The target is ribosomal-protein-alanine N-acetyltransferase from the TACK group.

Target sequence: MNFRRARLEDLDEIMRIEELCFKPSERFSRETYESLLSRKGVAFIVAEIDGRIVGFVAAEARGLKGYVYTINVHPEYQGKGIGKALMKEMETRMRDVGVRIMELEVRVDNKKAVKMYESLGYSTVFFLPSYYGPGKNGYLMRKRISEG

Starting binder sequence: DEEIREALEELREVLRERLVERKGVSEEDFELIMRQIGDVEYNVLKGFKERGELEDVDKIIEAVLRAGRRFFRRSGARKLLAILERVFDDVVR

The two are predicted to dock like this:
């Protein structure tokens, strides 16, 4: 398994994974992904197996704070630790540019993702009523990443 | 629900003060943002009411702005998303 920076030509494959992972009401637009792929300060990392993208993460550094926009693993490759590995790779890059605090949102009912983030050192700091739509609540989770 | 409608009016007044008056968001852009995220505001406020938390103004503002950014990331409203992202850290404190 190989990690590399995402490129604009990866967009179709990224969108395909997005469609497999999320209901339409939860998907980012193609325009948002184009913006994340071209924006300075964004770490957009893909995981590859045999030349095929199997997952990705996008996060942005703004001073000492980093924000995770999205993390996806292709359904056929889930349960293999790829999401956790993507998060670790992203955090290393965020730390290297001076980020000390990471934030993300996650659905309250996505227990697998919540457990994964907790295993990485994230803690729930706020409840976000209807963040994902009517009655679809989120957690704001936060982690202090040490400078070393 | 009358309580939620009152809270929505109050929320929009605070958001206008923080975005337009303090951060220089244009009146036109503010009105467009509010029109586009109206249901987001209502649903978030309803959730705070169900939890007995309608008086937590700063938490409500943060939750609404986070949900608004998500809404625009889904819809692809690049200009409006950029406005919210630019002012978020200063408005949410």
């Amino acid at each position: 398994m190989n990690f590399r920076r995402a490129r604009l030509e990866d967009l179709d494959e990224i969108m395909r994974i997005e469609e497999l992972c999320f209901k339409p009401s939860e998907r980012f637009s193609r325009e948002t992904y184009e913006s994340l792929l071209s924006r300075k300060g964004v770490a957009f990392i893909v995981a590859e197996i045999d030349g095929r993208i199997v997952g990705f993460v996008a996060a942005e550094a703004r001073g000492l704070k980093g924000y995770v926009y999205t993390i996806n693993v292709h359904p056929e490759y889930q349960g293999k630790g790829i999401g956790k590995a993507l998060m670790k790779e992203m955090e290393t890059r965020m730390r290297d540019v001076g980020v000390r605090i990471m934030e993300l949102e996650v659905r309250v009912d996505n227990k697998k993702a919540v457990k994964m983030y907790e295993s990485l050192g994230y803690s729930t700091v706020f409840f976000l009523p209807s963040y994902y739509g009517p009655g679809k609540n989120g957690y704001l989770m936060r982690k202090r990443i040490s400078e070393g | 629900d009358e309580e939620i409608r009152e809270a929505l009016e109050e929320l929009r007044e605070v958001l206008r003060e923080r975005l337009v008056e303090r951060k220089g968001v244009s009146e036109e852009d503010f009105e467009l943002i509010m029109r586009q995220i109206g249901d987001v505001e209502y649903n978030v406020l309803k959730g705070f009411k169900e939890r007995g938390e309608l008086e937590d103004v700063d938490k409500i503002i943060e939750a609404v702005l986070r949900a608004g950014r998500r809404f625009f990331r889904r819809s692809g409203a690049r200009k409006l998303l950029a406005i919210l992202e630019r002012v978020f850290d200063d408005v949410v404190r």

All structures here are computed rather than measured, so every effect on binding is a prediction.

The Ser75Thr and Arg78Val variant of the binder gains predicted affinity and becomes the working design. On helix 3, position 75 only grazes target Ser29 with either side chain. On helix 4, Arg78 scarcely reaches target Ser35, whereas valine packs against target Glu31, and binder Arg69 also gains a salt bridge to target Glu105. A compact side chain may settle against this target helix more readily than a flexible one, although neither mutation can be credited alone.

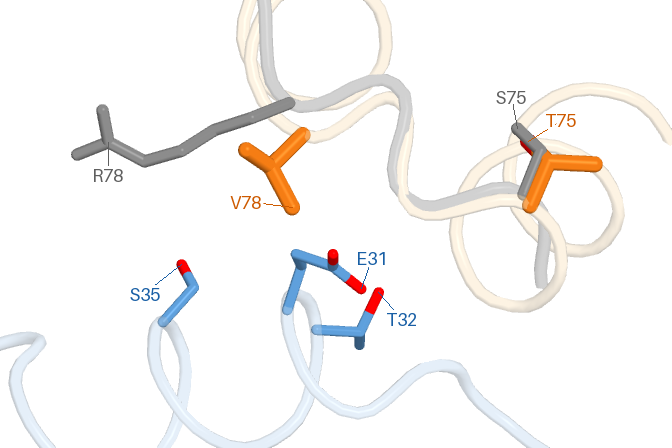
Arg78Val and Ser75Thr beside target Glu31, Thr32 and Ser35, with old side chains in gray, new ones in orange and target residues in blue. In every panel, a dashed line is a polar contact in that particular model; the discussion ignores those that don't recur across predictions.

Combining Asn43Asp with Arg66Ala yields a binder expected to grip the target far less firmly than the working design. Asn43, on helix 2, hydrogen-bonds through the backbone to target Ser130 and rests on Pro134. Arg66, on helix 3, forms salt bridges with target Glu103 and Glu105 and packs against Leu128, Tyr131 and Leu140. The variant cannot be placed reliably on the target. Alanine's lack of charge and reach is a plausible cause, but the aspartate may contribute.

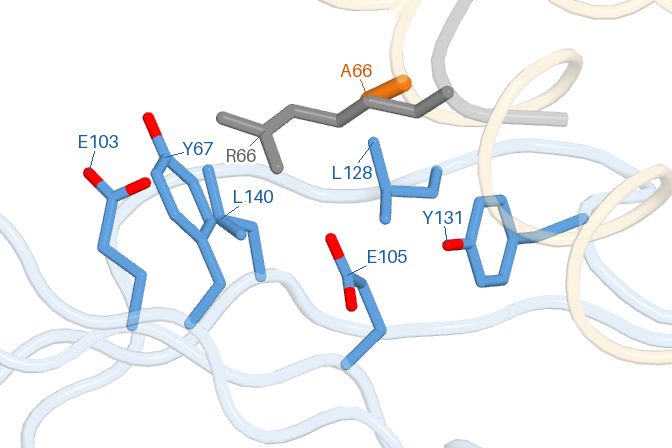
Arg66Ala with target Tyr67, Glu103, Glu105, Leu128, Tyr131 and Leu140.

Ala67Leu seems to diminish modelled affinity sharply. Both residues pack from helix 3 against target Tyr131, but with leucine, binder Arg66 loses its packing on that ring and Asn43 its hydrogen bond to target Ser130. New contacts, including a hydrogen bond from binder Arg70 to the Tyr131 backbone, do not compensate. The site probably has room only for a small side chain.

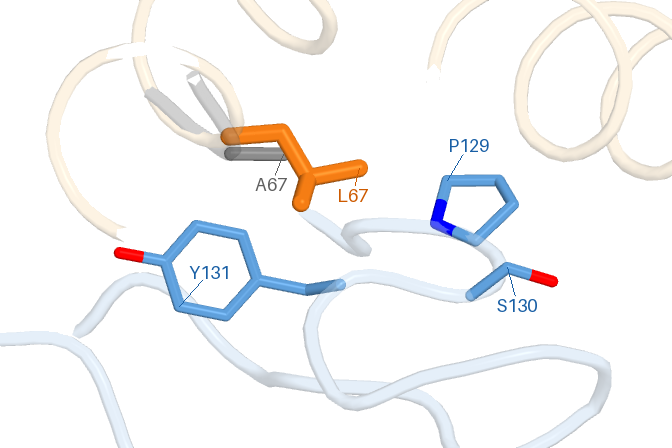
Ala67Leu with target Pro129, Ser130 and Tyr131.

The Arg69Phe mutant looks like a step backward in predicted binding. Arg69, on helix 3, forms a salt bridge with target Glu105 despite lying near the positive Arg62 of the target. Phenylalanine finds no lasting contact, which suggests that the charge pair is worth more than relief from that repulsion.

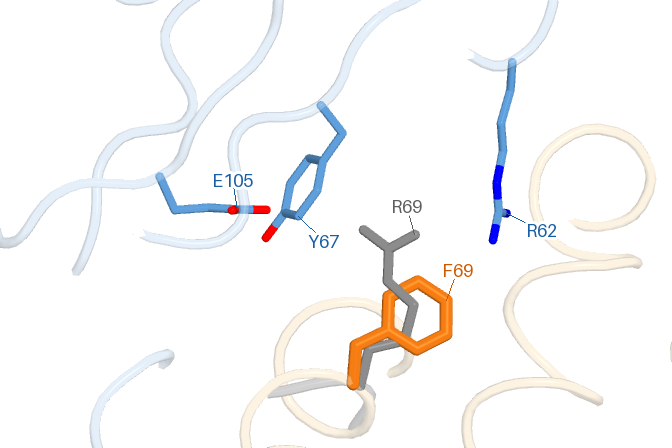
Arg69Phe with target Arg62, Tyr67 and Glu105.

According to the prediction, Arg73Pro makes the binder much worse at holding the target. Arg73, near the end of helix 3, packs against target Phe28, Thr32, Tyr67 and Tyr69, hydrogen-bonds to Tyr67, and makes backbone hydrogen bonds with Ser29 and Thr32. No dependable bound arrangement emerges for the variant. Proline is short and lacks an amide hydrogen, so it probably both vacates the site and distorts the helix.

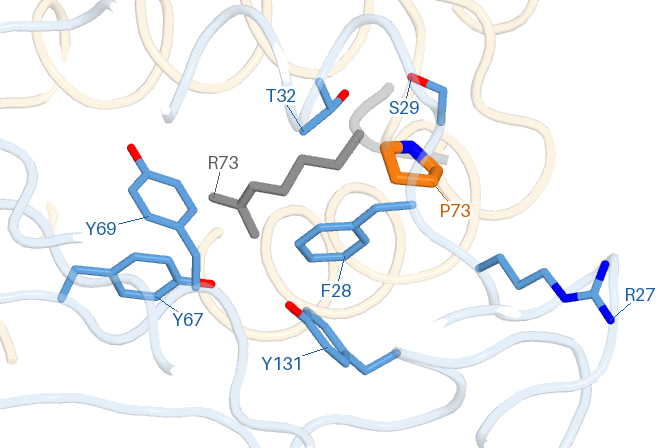
Arg73Pro, laid onto the working design's pose, with target Arg27, Phe28, Ser29, Thr32, Tyr67, Tyr69 and Tyr131.

The Phe72Ala variant loses predicted affinity. Either residue at this helix 3 position merely brushes target Thr32, yet the mutation costs binder Arg69 its salt bridge to target Glu105 and binder Val78 its packing on target Glu31. The ring may therefore support the binder's own fold, keeping other side chains in position.

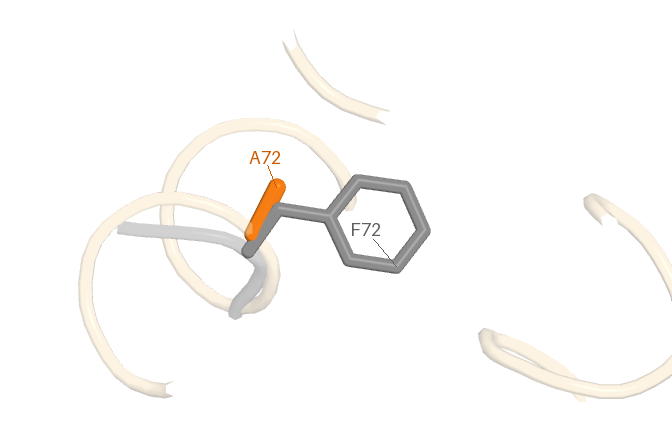
Phe72Ala, with no target residue near enough to be drawn.

Arg70Lys yields a binder that, compared with the working design, is modelled to grip the target far less firmly. Lysine preserves both the positive charge and the packing from helix 3 against target Tyr131 and Tyr132, although binder Arg69 loses its salt bridge to target Glu105. These contacts hardly explain so large a decline. Arginine's flat guanidinium group may suit the aromatic rings better than an amine does.

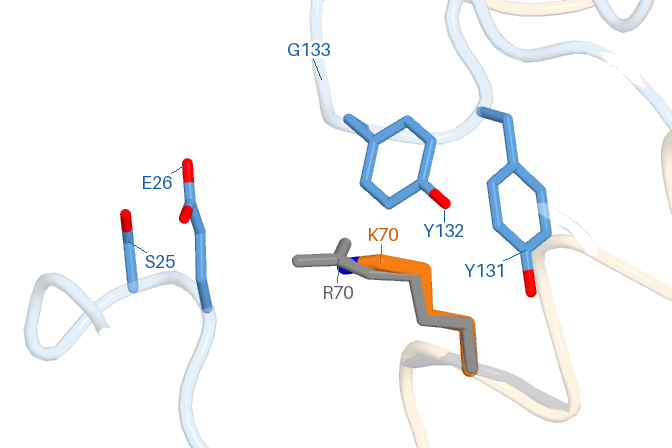
Arg70Lys with target Ser25, Glu26, Tyr131, Tyr132 and Gly133.

Arg73Met seems to enhance predicted affinity and is carried into the working design. Methionine gives up the contacts with target Tyr67, but still packs against Phe28, Thr32 and Tyr69 and retains backbone hydrogen bonding with Ser29 and Thr32. Binder Arg51, Arg69 and Arg74 gain packing on target Pro129, Tyr67 and Phe28, respectively, while binder Asn43 loses its bond to Ser130 and Arg74 its packing on Ser25. This largely aromatic site apparently needs length more than charge, and methionine, unlike proline, fills it while suiting a helix.

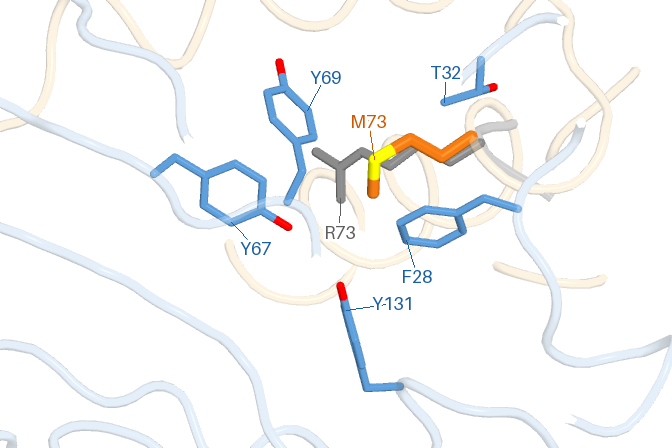
Arg73Met with target Phe28, Thr32, Tyr67, Tyr69 and Tyr131.

The Phe48His mutant looks like a large step backward in computed binding. Both rings pack from helix 2 against target Pro129, but the smaller, more polar histidine is probably a poorer partner for proline. Distant contacts also change: binder Val78 leaves target Ser35, Asp89 loses its salt bridge to target Arg62, and Arg93 approaches the like-charged target Lys65. The binder may be shifting as a whole.

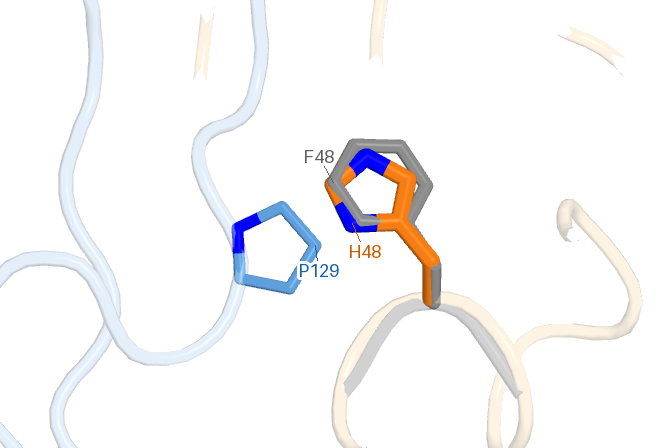
Phe48His with target Pro129.

According to the prediction, Arg66Met makes the binder worse at holding the target. Methionine packs against target Glu105, Leu128, Tyr131 and Leu140 and makes a backbone hydrogen bond with Tyr131, but forfeits the salt bridges to Glu103 and Glu105. Positive charge appears to matter beside this acidic pair, even with target Lys65 and Arg142 nearby.

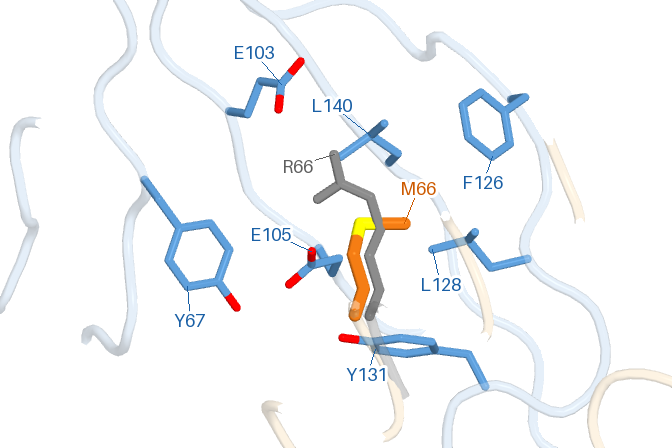
Arg66Met with target Tyr67, Glu103, Glu105, Phe126, Leu128, Tyr131 and Leu140.

The Gly47Ser and Arg74Tyr variant suffers a large loss of predicted affinity. Where Gly47 of helix 2 only skims the target, serine packs on Pro129 and hydrogen-bonds to Ser130. On helix 3, Tyr74 keeps the packing on target Glu26 and Phe28 and adds Arg27, but loses the arginine's hydrogen bond to the Ser25 backbone. That loss, or crowding at position 47, could outweigh the added contacts, but the two effects cannot be separated.

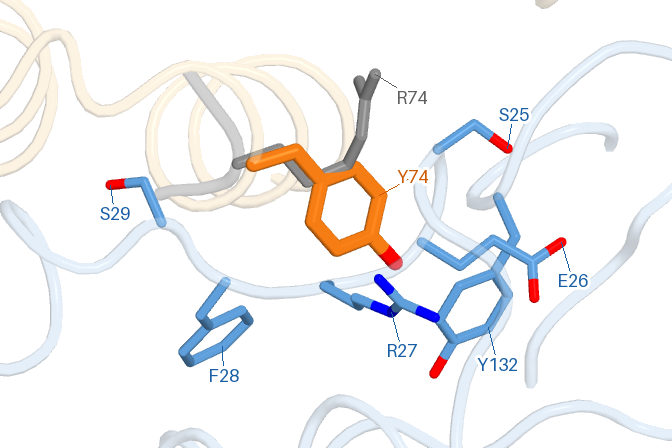
Arg74Tyr with target Ser25, Glu26, Arg27, Phe28, Ser29 and Tyr132.

Leu81Glu yields a binder expected to grip the target less firmly than the working design. Leu81, on helix 4, hardly meets target Arg39, whereas glutamate forms a salt bridge with it, and some hydrogen bonds appear elsewhere. However, binder Arg51 and Arg74 lose their packing on target Pro129 and Phe28, and Gly76 its backbone bond to target Ser29. The new charge pair may come at the expense of the overall fit.

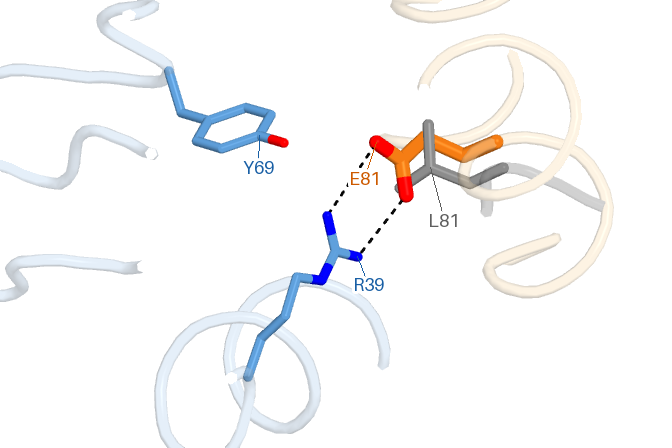
Leu81Glu with target Arg39 and Tyr69.

Arg51Ile seems to diminish modelled affinity. Arg51 extends from helix 2 across target Phe127 and Pro129, while isoleucine reaches only Phe127. The shorter, branched side chain presumably cannot span both.

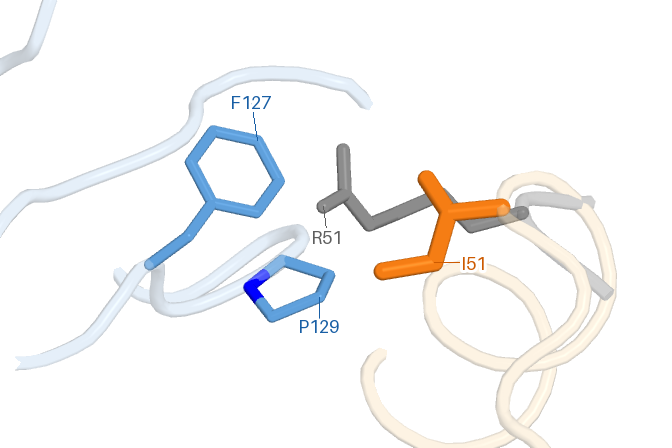
Arg51Ile with target Phe127 and Pro129.

The Ala63Val and Ala67Glu mutant looks like a major setback for predicted binding, with no trustworthy placement on the target. In the working design, these helix 3 alanines lie lightly against target Leu128 and packed on Tyr131, respectively. Glutamate, like leucine, may be too large for position 67, although the valine could share responsibility.

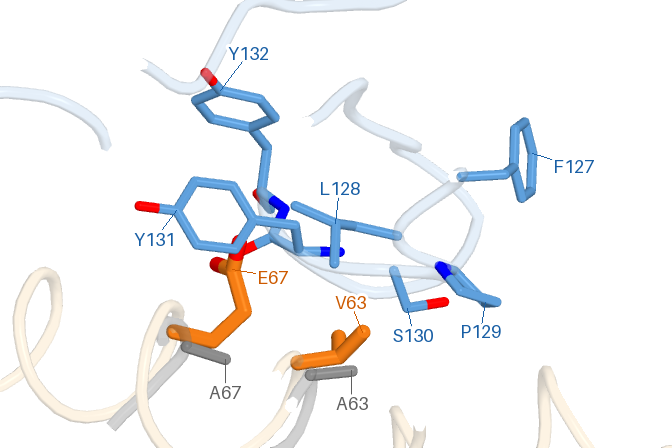
Ala67Glu and Ala63Val, laid onto the working design's pose, with target Phe127, Leu128, Pro129, Ser130, Tyr131 and Tyr132.

According to the prediction, Phe48Trp with Gly76Phe makes the binder much worse at holding the target. Tryptophan keeps the contact with target Pro129 and adds Phe126. In the loop after helix 3, Phe76 packs on target Glu31 and Thr32 but lacks the glycine's backbone bond to Ser29. Binder Met73 also loses its backbone bond to Ser29, and Val78 its packing on Glu31 and Ser35. The new ring may wedge this region apart, though neither mutation is tested alone.

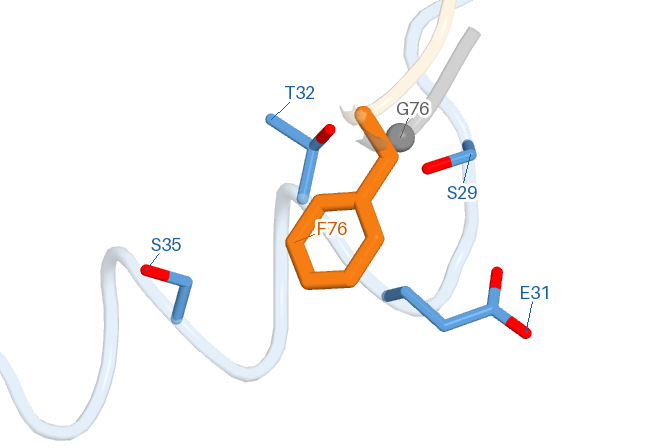
Gly76Phe with target Ser29, Glu31, Thr32 and Ser35.

The best design overall carries Arg73Met, Ser75Thr and Arg78Val. It is predicted to bind far better than the starting binder, and its interface is modelled with confidence.

Final binder sequence: DEEIREALEELREVLRERLVERKGVSEEDFELIMRQIGDVEYNVLKGFKERGELEDVDKIIEAVLRAGRRFFMRTGAVKLLAILERVFDDVVR

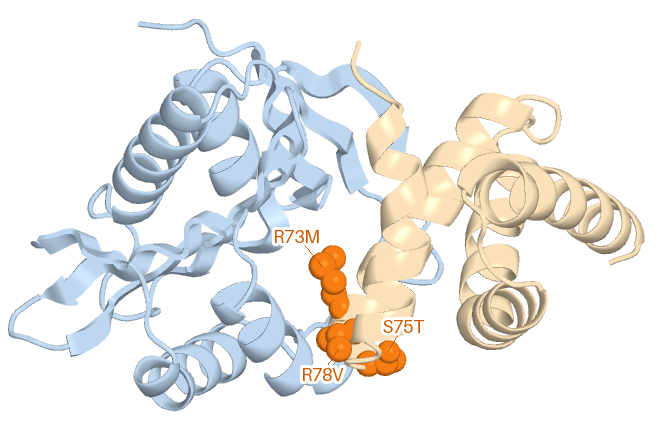
The final complex, with the target in pale blue, the binder in pale orange and side chains that differ from the start as orange spheres.

The predictions favor a binder whose helix 3 carries the interface, with arginines at 66 and 69 facing the acidic patch of target Glu103 and Glu105, a small alanine at 67 against Tyr131, and arginine rather than lysine at 70 against Tyr131 and Tyr132. Position 73 prefers a long, nonpolar methionine among target Phe28, Thr32 and Tyr69, with Phe72 probably supporting the fold. On helix 2, Phe48 and the long Arg51 cover target Pro129 and Phe127. Thr75 and Val78 are favored as a pair, while the case for retaining Asn43, Gly47, Ala63, Arg74 and Gly76 rests on combined mutations. The models argue against bulk at 67, proline at 73, histidine at 48, uncharged residues at 66 or 69, and glutamate at 81, whose new salt bridge comes with the loss of established contacts.